# Reshaping a minibinder for a bacterial DM2 domain-containing protein

Target sequence: MKALTLSPQLAAVVGDKPLPRTEIVSKLWTYIKSKGLQDKVNKRMINADDKLKAVFGKPQVSMFEMAGLIGKHVK

Starting binder, 94 residues: SEEELEDIRKLIERMARSKVPARRRMGRNHRRLFKLARNDKRLLRRLSNIFLVVHGMPDDILRDNVGAVEEFLRRVLRQEFGEDFEFEFDEDDD

This is the structural model for those sequences.
Amino acid sequence: MKALTLSPQLAAVVGDKPLPRTEIVSKLWTYIKSKGLQDKVNKRMINADDKLKAVFGKPQVSMFEMAGLIGKHVK
Amino acid sequence: SEEELEDIRKLIERMARSKVPARRRMGRNHRRLFKLARNDKRLLRRLSNIFLVVHGMPDDILRDNVGAVEEFLRRVLRQEFGEDFEFEFDEDDD
């Protein structure tokens, strides 16, 4: 898949070099898992830290919203 | 784009042949979903976004969320085809 240029907000989470969309998603999951950001009761929900809030635009999103939100942060 | 969609189709086939049962189940189900949606660009885009999230999940997260993913996919299909639409998801063959 083609490497995409990242917004500053997304780059703060996954790194600033261009990446294919598949790697962006994989690095997001690694970040979420390492920071313990899945909601403990409803694990489909992600509780954003400050960096992810800049990407999501809100403090909580479902995992299924993430791919659409990534689209707003790549070119 | 057609190039990105073809790349996603290749990833679906690899996932359907995975040795990890949860990934194999998801890959097989996404293959069938993409065939169902082949003439529906809006649905294909939604399914592609969901597939990318699932594909990127660590194995343990995917294993814990197979049911949630399938339920969300049912909701997407019902929004597209009506509340009475049913899609039968393949079960693990292990």
């Amino acid at each position: 898949m083609k490497a995409l240029t990242l917004s500053p907000q997304l780059a703060a989470v996954v790194g600033d070099k261009p990446l294919p969309r598949t790697e962006i998603v994989s690095k997001l999951w690694t970040y979420i898992k390492s920071k313990g950001l899945q909601d403990k009761v409803n694990k489909r929900m992600i509780n954003a830290d400050d960096k992810l809030k800049a990407v999501f635009g809100k403090p909580q999103v479902s995992m299924f919203e993430m791919a659409g939100l990534i689209g707003k942060h790549v070119k | 784009s057609e190039e990105e969609l073809e790349d996603i189709r290749k990833l679906i086939e690899r996932m359907a042949r995975s040795k990890v049962p949860a990934r194999r189940r998801m890959g097989r189900n996404h293959r069938r979903l993409f065939k169902l949606a082949r003439n529906d660009k809006r649905l294909l885009r939604r399914l592609s976004n969901i597939f990318l999230v699932v594909h990127g999940m660590p194995d343990d997260i995917l294993r814990d969320n197979v049911g949630a993913v399938e339920e969300f996919l049912r909701r997407v299909l019902r929004q597209e085809f009506g509340e009475d639409f049913e899609f039968e998801f393949d079960e693990d063959d292990d």

The site on this DM2 domain-containing protein is mostly helical. The target offers hydrophobic Trp29, Met63, Phe64 and Ala67 alongside positively charged Arg21, Lys33, Lys43 and Arg44. The binder meets it with helices 1, 3 and 4 and the loop joining the last two.

Structures and outcomes alike come from computer prediction, with nothing measured in a lab. Each step makes changes to the parent sequence, meaning the best binder so far.

## Step 1

Q: How do Leu11→Met, Ile61→Leu and Asp64→Lys affect binding strength?

A: Predicted strength decreases. In helix 4, Leu61 keeps target Trp29 but loses Lys33 and Gln38. Lys64 replaces an acid near target Lys43, which may be electrostatically unhelpful. Met11 only grazes the target.

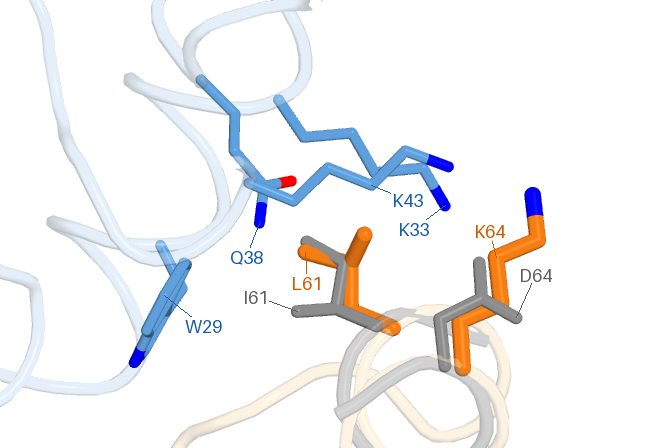
Ile61→Leu and Asp64→Lys (old side chains gray, new orange) with target Trp29, Lys33, Gln38 and Lys43 (blue). Throughout, dashed lines are the polar contacts of just the one model drawn; a bond that most other predictions lack is treated as absent in the text.

## Step 2

Q: True or false: with Ile61→Val, Ala68→Glu and Phe72→Met, the binder no longer matches the parent sequence.

A: False; it is predicted to bind about as well. Val61 loses target Lys33 and Gln38, while Glu68 gains a salt bridge to target Arg44, possibly compensating. Met72 keeps target Phe64. The parent sequence stays.

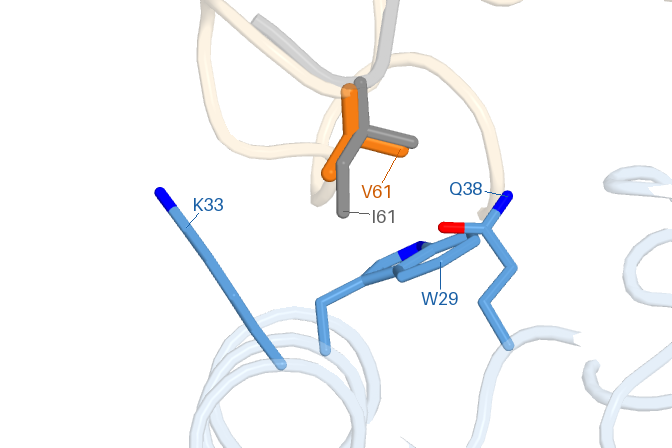
Ile61→Val with target Trp29, Lys33 and Gln38.

## Step 3

Q: True or false: the Glu4→Val, Met57→His and Pro58→Val variant binds less tightly.

A: True, far less in the prediction, which cannot place the binder reliably. In the parent sequence, Glu4 pairs with target Arg21, and both loop residues rest against target Trp29. A polar histidine and the loss of proline's rigidity may unsettle that loop.

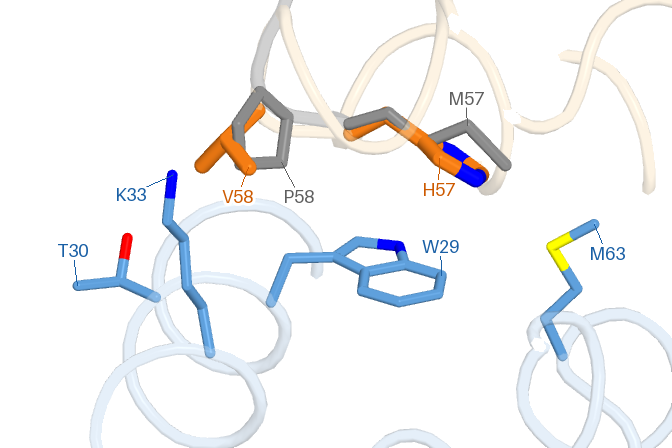
Met57→His and Pro58→Val with target Trp29, Lys33 and Met63.

## Step 4

Q: Are Met57→Phe, Ile61→Leu and Arg75→Trp favourable or unfavourable together?

A: Strongly unfavourable, as modelled. Phe57 still meets target Trp29 and Met63, but Leu61 keeps only Trp29, and Trp75 finds no steady partner. Helix 3 loses contacts with target Met63 and Ala67, suggesting a disturbed fit.

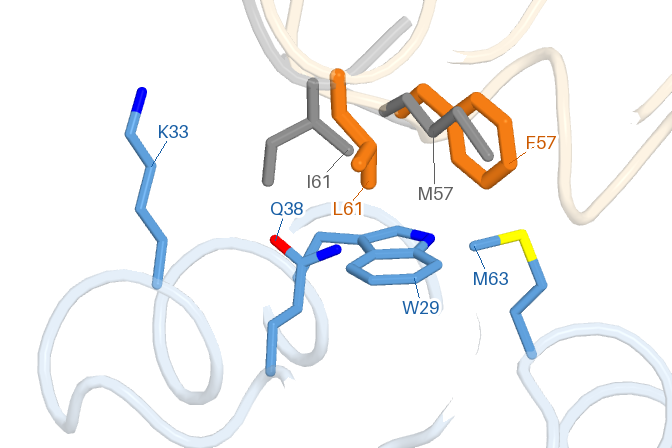
Ile61→Leu and Met57→Phe with target Trp29, Lys33, Gln38 and Met63.

## Step 5

Q: What do Leu11→Ile, Val53→Ile and Phe72→Met do to binding strength?

A: Computed strength is essentially unaffected. In helix 3, Ile53 keeps its backbone hydrogen bond to target Trp29 and also reaches Met66, so an extra carbon seems to fit. Ile11 and Met72 preserve existing contacts. Nothing carries forward.

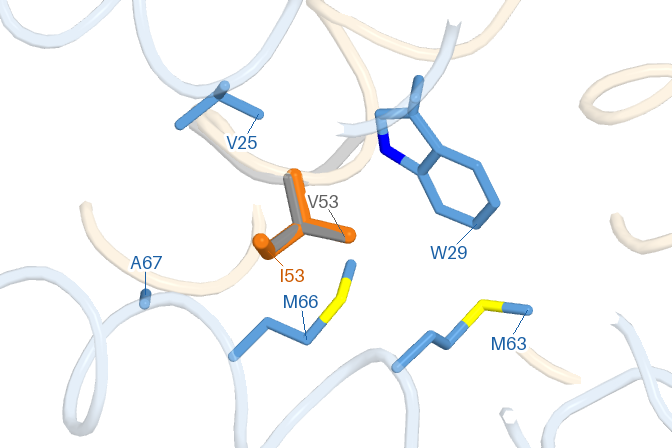
Val53→Ile with target Trp29, Met63, Met66 and Ala67.

## Step 6

Q: True or false: with Glu4→Gln, Asp7→Arg and Asp60→Glu, binding falls short of the parent sequence's.

A: True; it is predicted to bind much less well. Gln4 loses target Met1 and the Arg21 salt bridge. Arg7 still touches target Met1, and Glu60 still pairs with target Lys33. Making helix 1 more positive may suit this basic site poorly.

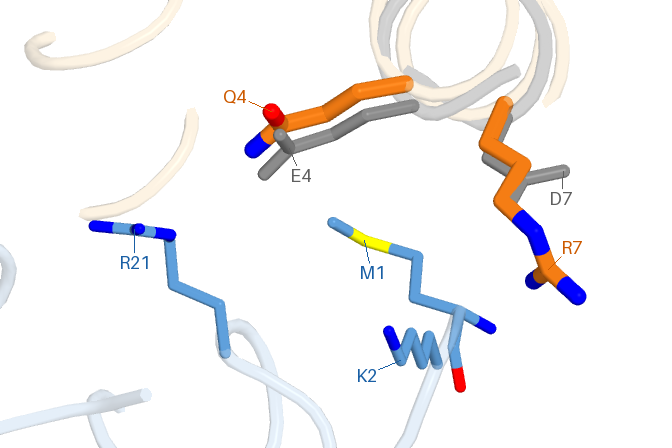
Asp7→Arg and Glu4→Gln with target Met1, Lys2 and Arg21.

## Step 7

Q: True or false: the Asp7→Glu, Leu11→Ile and Gly56→Ala variant binds less tightly.

A: True; modelled binding is far weaker. Glu7 keeps target Met1, Ile11 remains peripheral, and Ala56 sets its new methyl against target Val25. These modest shifts do not explain the drop.

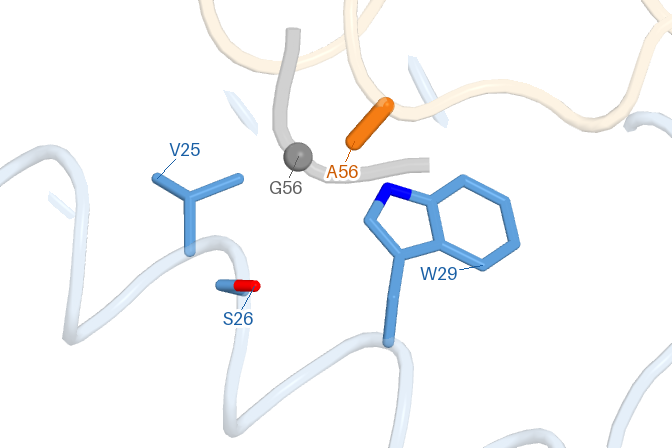
Gly56→Ala with target Val25, Ser26 and Trp29.

## Step 8

Q: Is combining Glu4→Tyr, Asn49→Gln and Leu52→Trp favourable or unfavourable?

A: Neither; the prediction looks neutral. Tyr4 gives up the salt bridge to target Arg21, while the broad Trp52 ring covers target Met1, Arg21 and Thr22, perhaps offsetting that loss. Gln49 keeps target Ala67. The parent sequence stays.

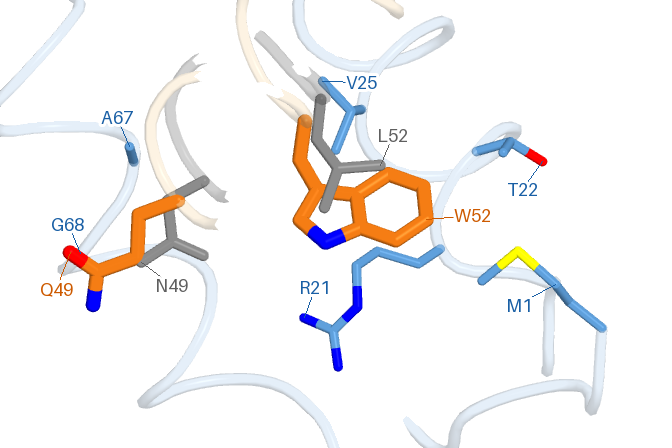
Leu52→Trp and Asn49→Gln with target Met1, Arg21, Thr22 and Ala67.

## Step 9

Q: What is the impact of Leu52→Arg, Ala68→Arg and Phe72→Ile?

A: Predicted binding strength decreases sharply, and no trustworthy arrangement emerges. The arginines replace residues beside target Arg21 and Arg44, so repulsion is plausible. The ring that lay against target Phe64 is also gone.

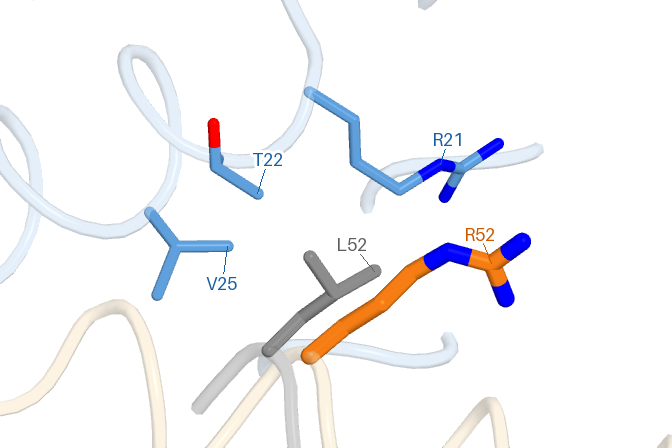
Leu52→Arg with target Arg21, Thr22 and Val25.

## Step 10

Q: True or false: with His30→Phe, Phe72→His and Phe81→Leu, the binder no longer binds as well.

A: False; it is now predicted to bind better. The smaller, more polar His72 still meets target Phe64, and binder Ile50 joins it. Positions 30 and 81 make no lasting target contact but could influence the binder's fold. No single change can be credited, and all three carry forward.

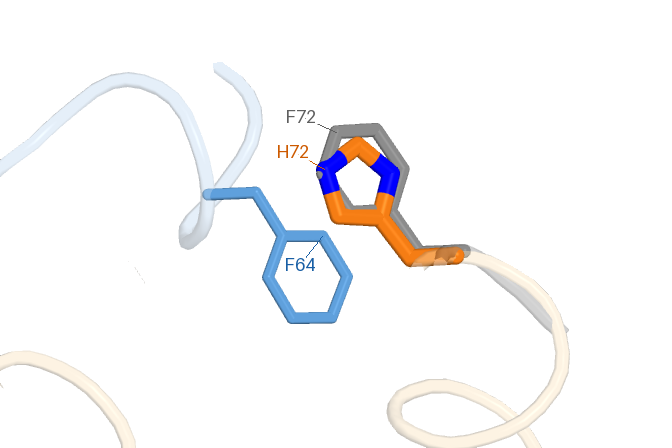
Phe72→His with target Phe64.

## Step 11

Q: True or false: the Pro58→Phe, Asp64→Tyr and Asn65→Trp variant binds less tightly.

A: True, by a wide computed margin. Trp65 gains packing against target Trp29, Lys43 and Met63, but Phe58 leaves Trp29, and Tyr64 loses a light touch on Lys43. The bulky rings may disrupt how the loop and helix 4 sit.

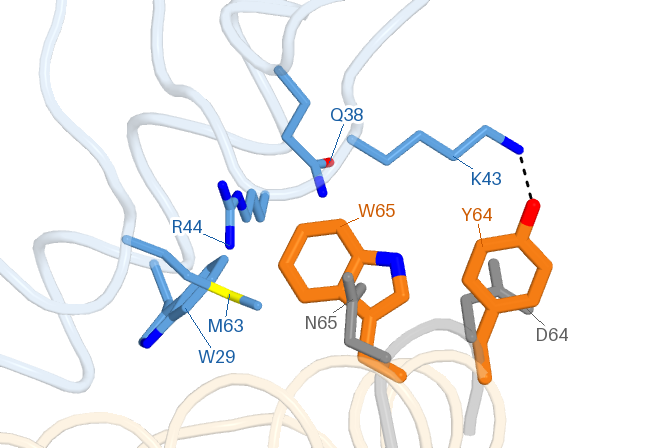
Asn65→Trp and Asp64→Tyr with target Trp29, Lys43 and Met63.

## Step 12

Q: Are Val53→Trp, Pro58→Met and Ala68→Tyr favourable or unfavourable together?

A: Very unfavourable in the prediction. Trp53 reaches further, including to target Val25, Leu28 and Ile70, and Tyr68 meets target Arg44. However, Met58 leaves target Trp29, and binder Asn49, Met57 and Ile61 each lose a contact. A large side chain may gain contacts at its neighbours' expense.

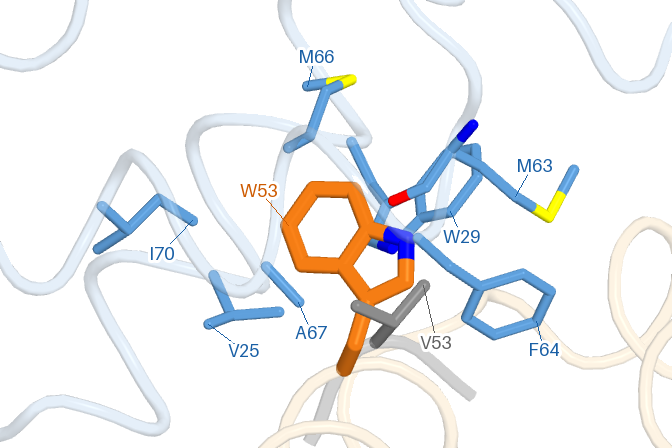
Val53→Trp with target Val25, Trp29, Met63 and Ile70.

## Step 13

Q: How do Glu4→Arg, Val53→Ile and Gly56→Ala affect binding strength?

A: Modelled strength stays about the same. Arg4 faces the like charge of target Arg21, perhaps balanced by Ile53 reaching target Met66 and Ala56 meeting target Val25 and Ser26. Ala56 is therefore tolerable in this combination, despite step 7. Nothing carries forward.

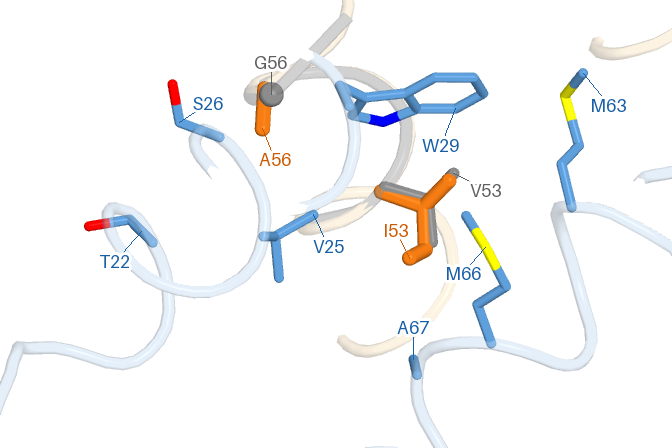
Val53→Ile and Gly56→Ala with target Val25, Ser26, Trp29 and Met66.

## Step 14

Q: True or false: with Ile50→Thr, Glu91→Thr and Asp92→Ser, the binder no longer matches the parent sequence's binding strength.

A: False; predicted binding improves. Thr50 in helix 3 touches target Phe64 more lightly than isoleucine does, and tail positions 91 and 92 have no steady target partner before or after. The contacts leave the gain unexplained. All three changes are kept.

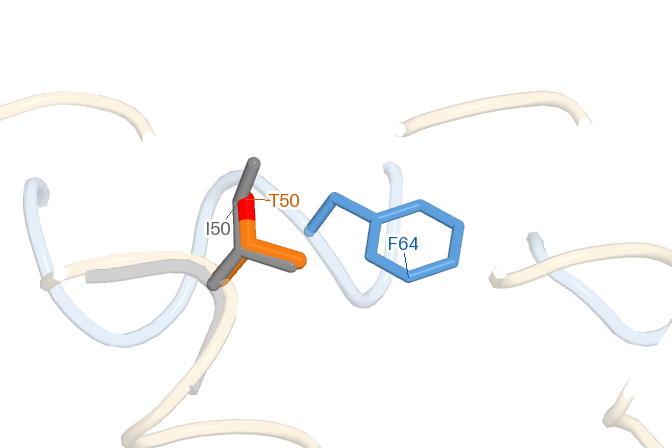
Ile50→Thr with target Phe64.

## Step 15

Q: True or false: the Asn49→Gln, Asn65→Thr and Ala68→Met variant binds less tightly.

A: False; it is expected to bind more tightly. Gln49 keeps target Ala67, while glancing contacts on helix 4 become packing: Thr65 against target Met63, and Met68 against target Lys43 and Arg44. Threonine's methyl and methionine's flexible chain plausibly fill spare room. All three changes carry forward.

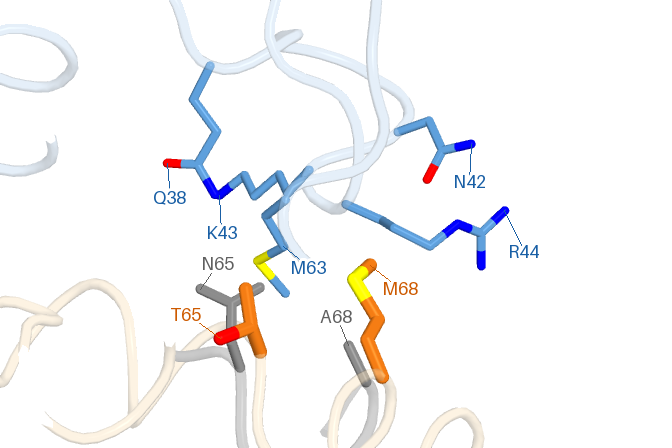
Ala68→Met and Asn65→Thr with target Lys43, Arg44 and Met63.

## Step 16

Q: Is combining Leu11→Phe, Val53→Ala and Asp60→Pro favourable or unfavourable?

A: Strongly unfavourable, as computed. Ala53 keeps its backbone hydrogen bond but loses packing against target Trp29 and Met63. Pro60 removes the salt bridge to target Lys33 and may distort helix 4. These losses seem to outweigh Phe11's new packing against target Met1 and Thr22.

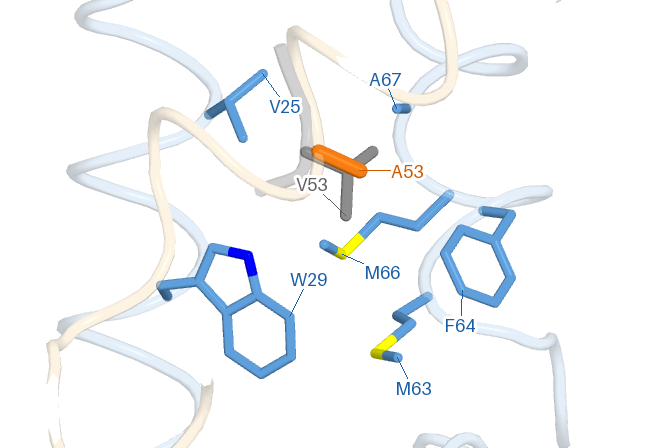
Val53→Ala with target Trp29, Met63 and Ala67.

## The resulting binder

The best design combines steps 10, 14 and 15. Its interface is confidently modelled, and it is predicted to bind far better than the starting binder.

Final sequence: SEEELEDIRKLIERMARSKVPARRRMGRNFRRLFKLARNDKRLLRRLSQTFLVVHGMPDDILRDTVGMVEEHLRRVLRQELGEDFEFEFDTSDD

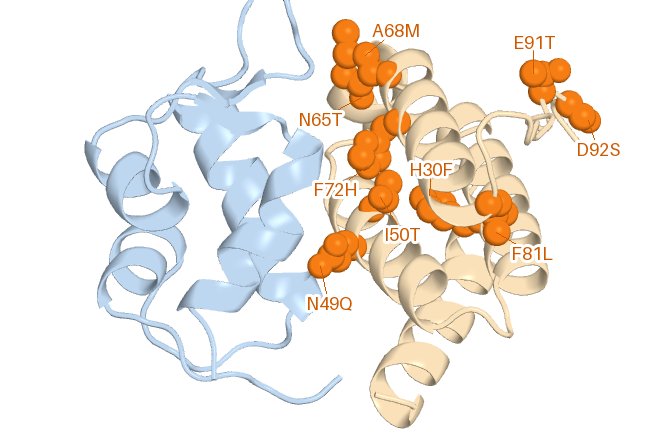
The final complex, with the target pale blue, the binder pale orange and side chains that differ from the start as orange spheres.

## What this target wants

Because changes come in groups, preferences at single positions are inferences. The predictions favour moderately sized nonpolar side chains around target Trp29 and Met63, supplied by binder Val53, Met57, Pro58 and Ile61. Position 53 accepts isoleucine, whereas designs with alanine or tryptophan there fare badly, as does every design replacing Pro58.

Beside this core, they favour compact Thr65 against target Met63 and longer Met68 along target Lys43 and Arg44. Binder Thr50, Val69 and His72 cover target Phe64, which accepts partly polar neighbours.

Acids suit the basic residues: in the final model, binder Glu4, Asp60 and Asp64 pair with target Arg21, Lys33 and Lys43, respectively, although Glu4 is replaceable in some combinations. The predictions argue against adding several positive charges near these residues, or crowding the region around target Trp29 with large aromatic rings.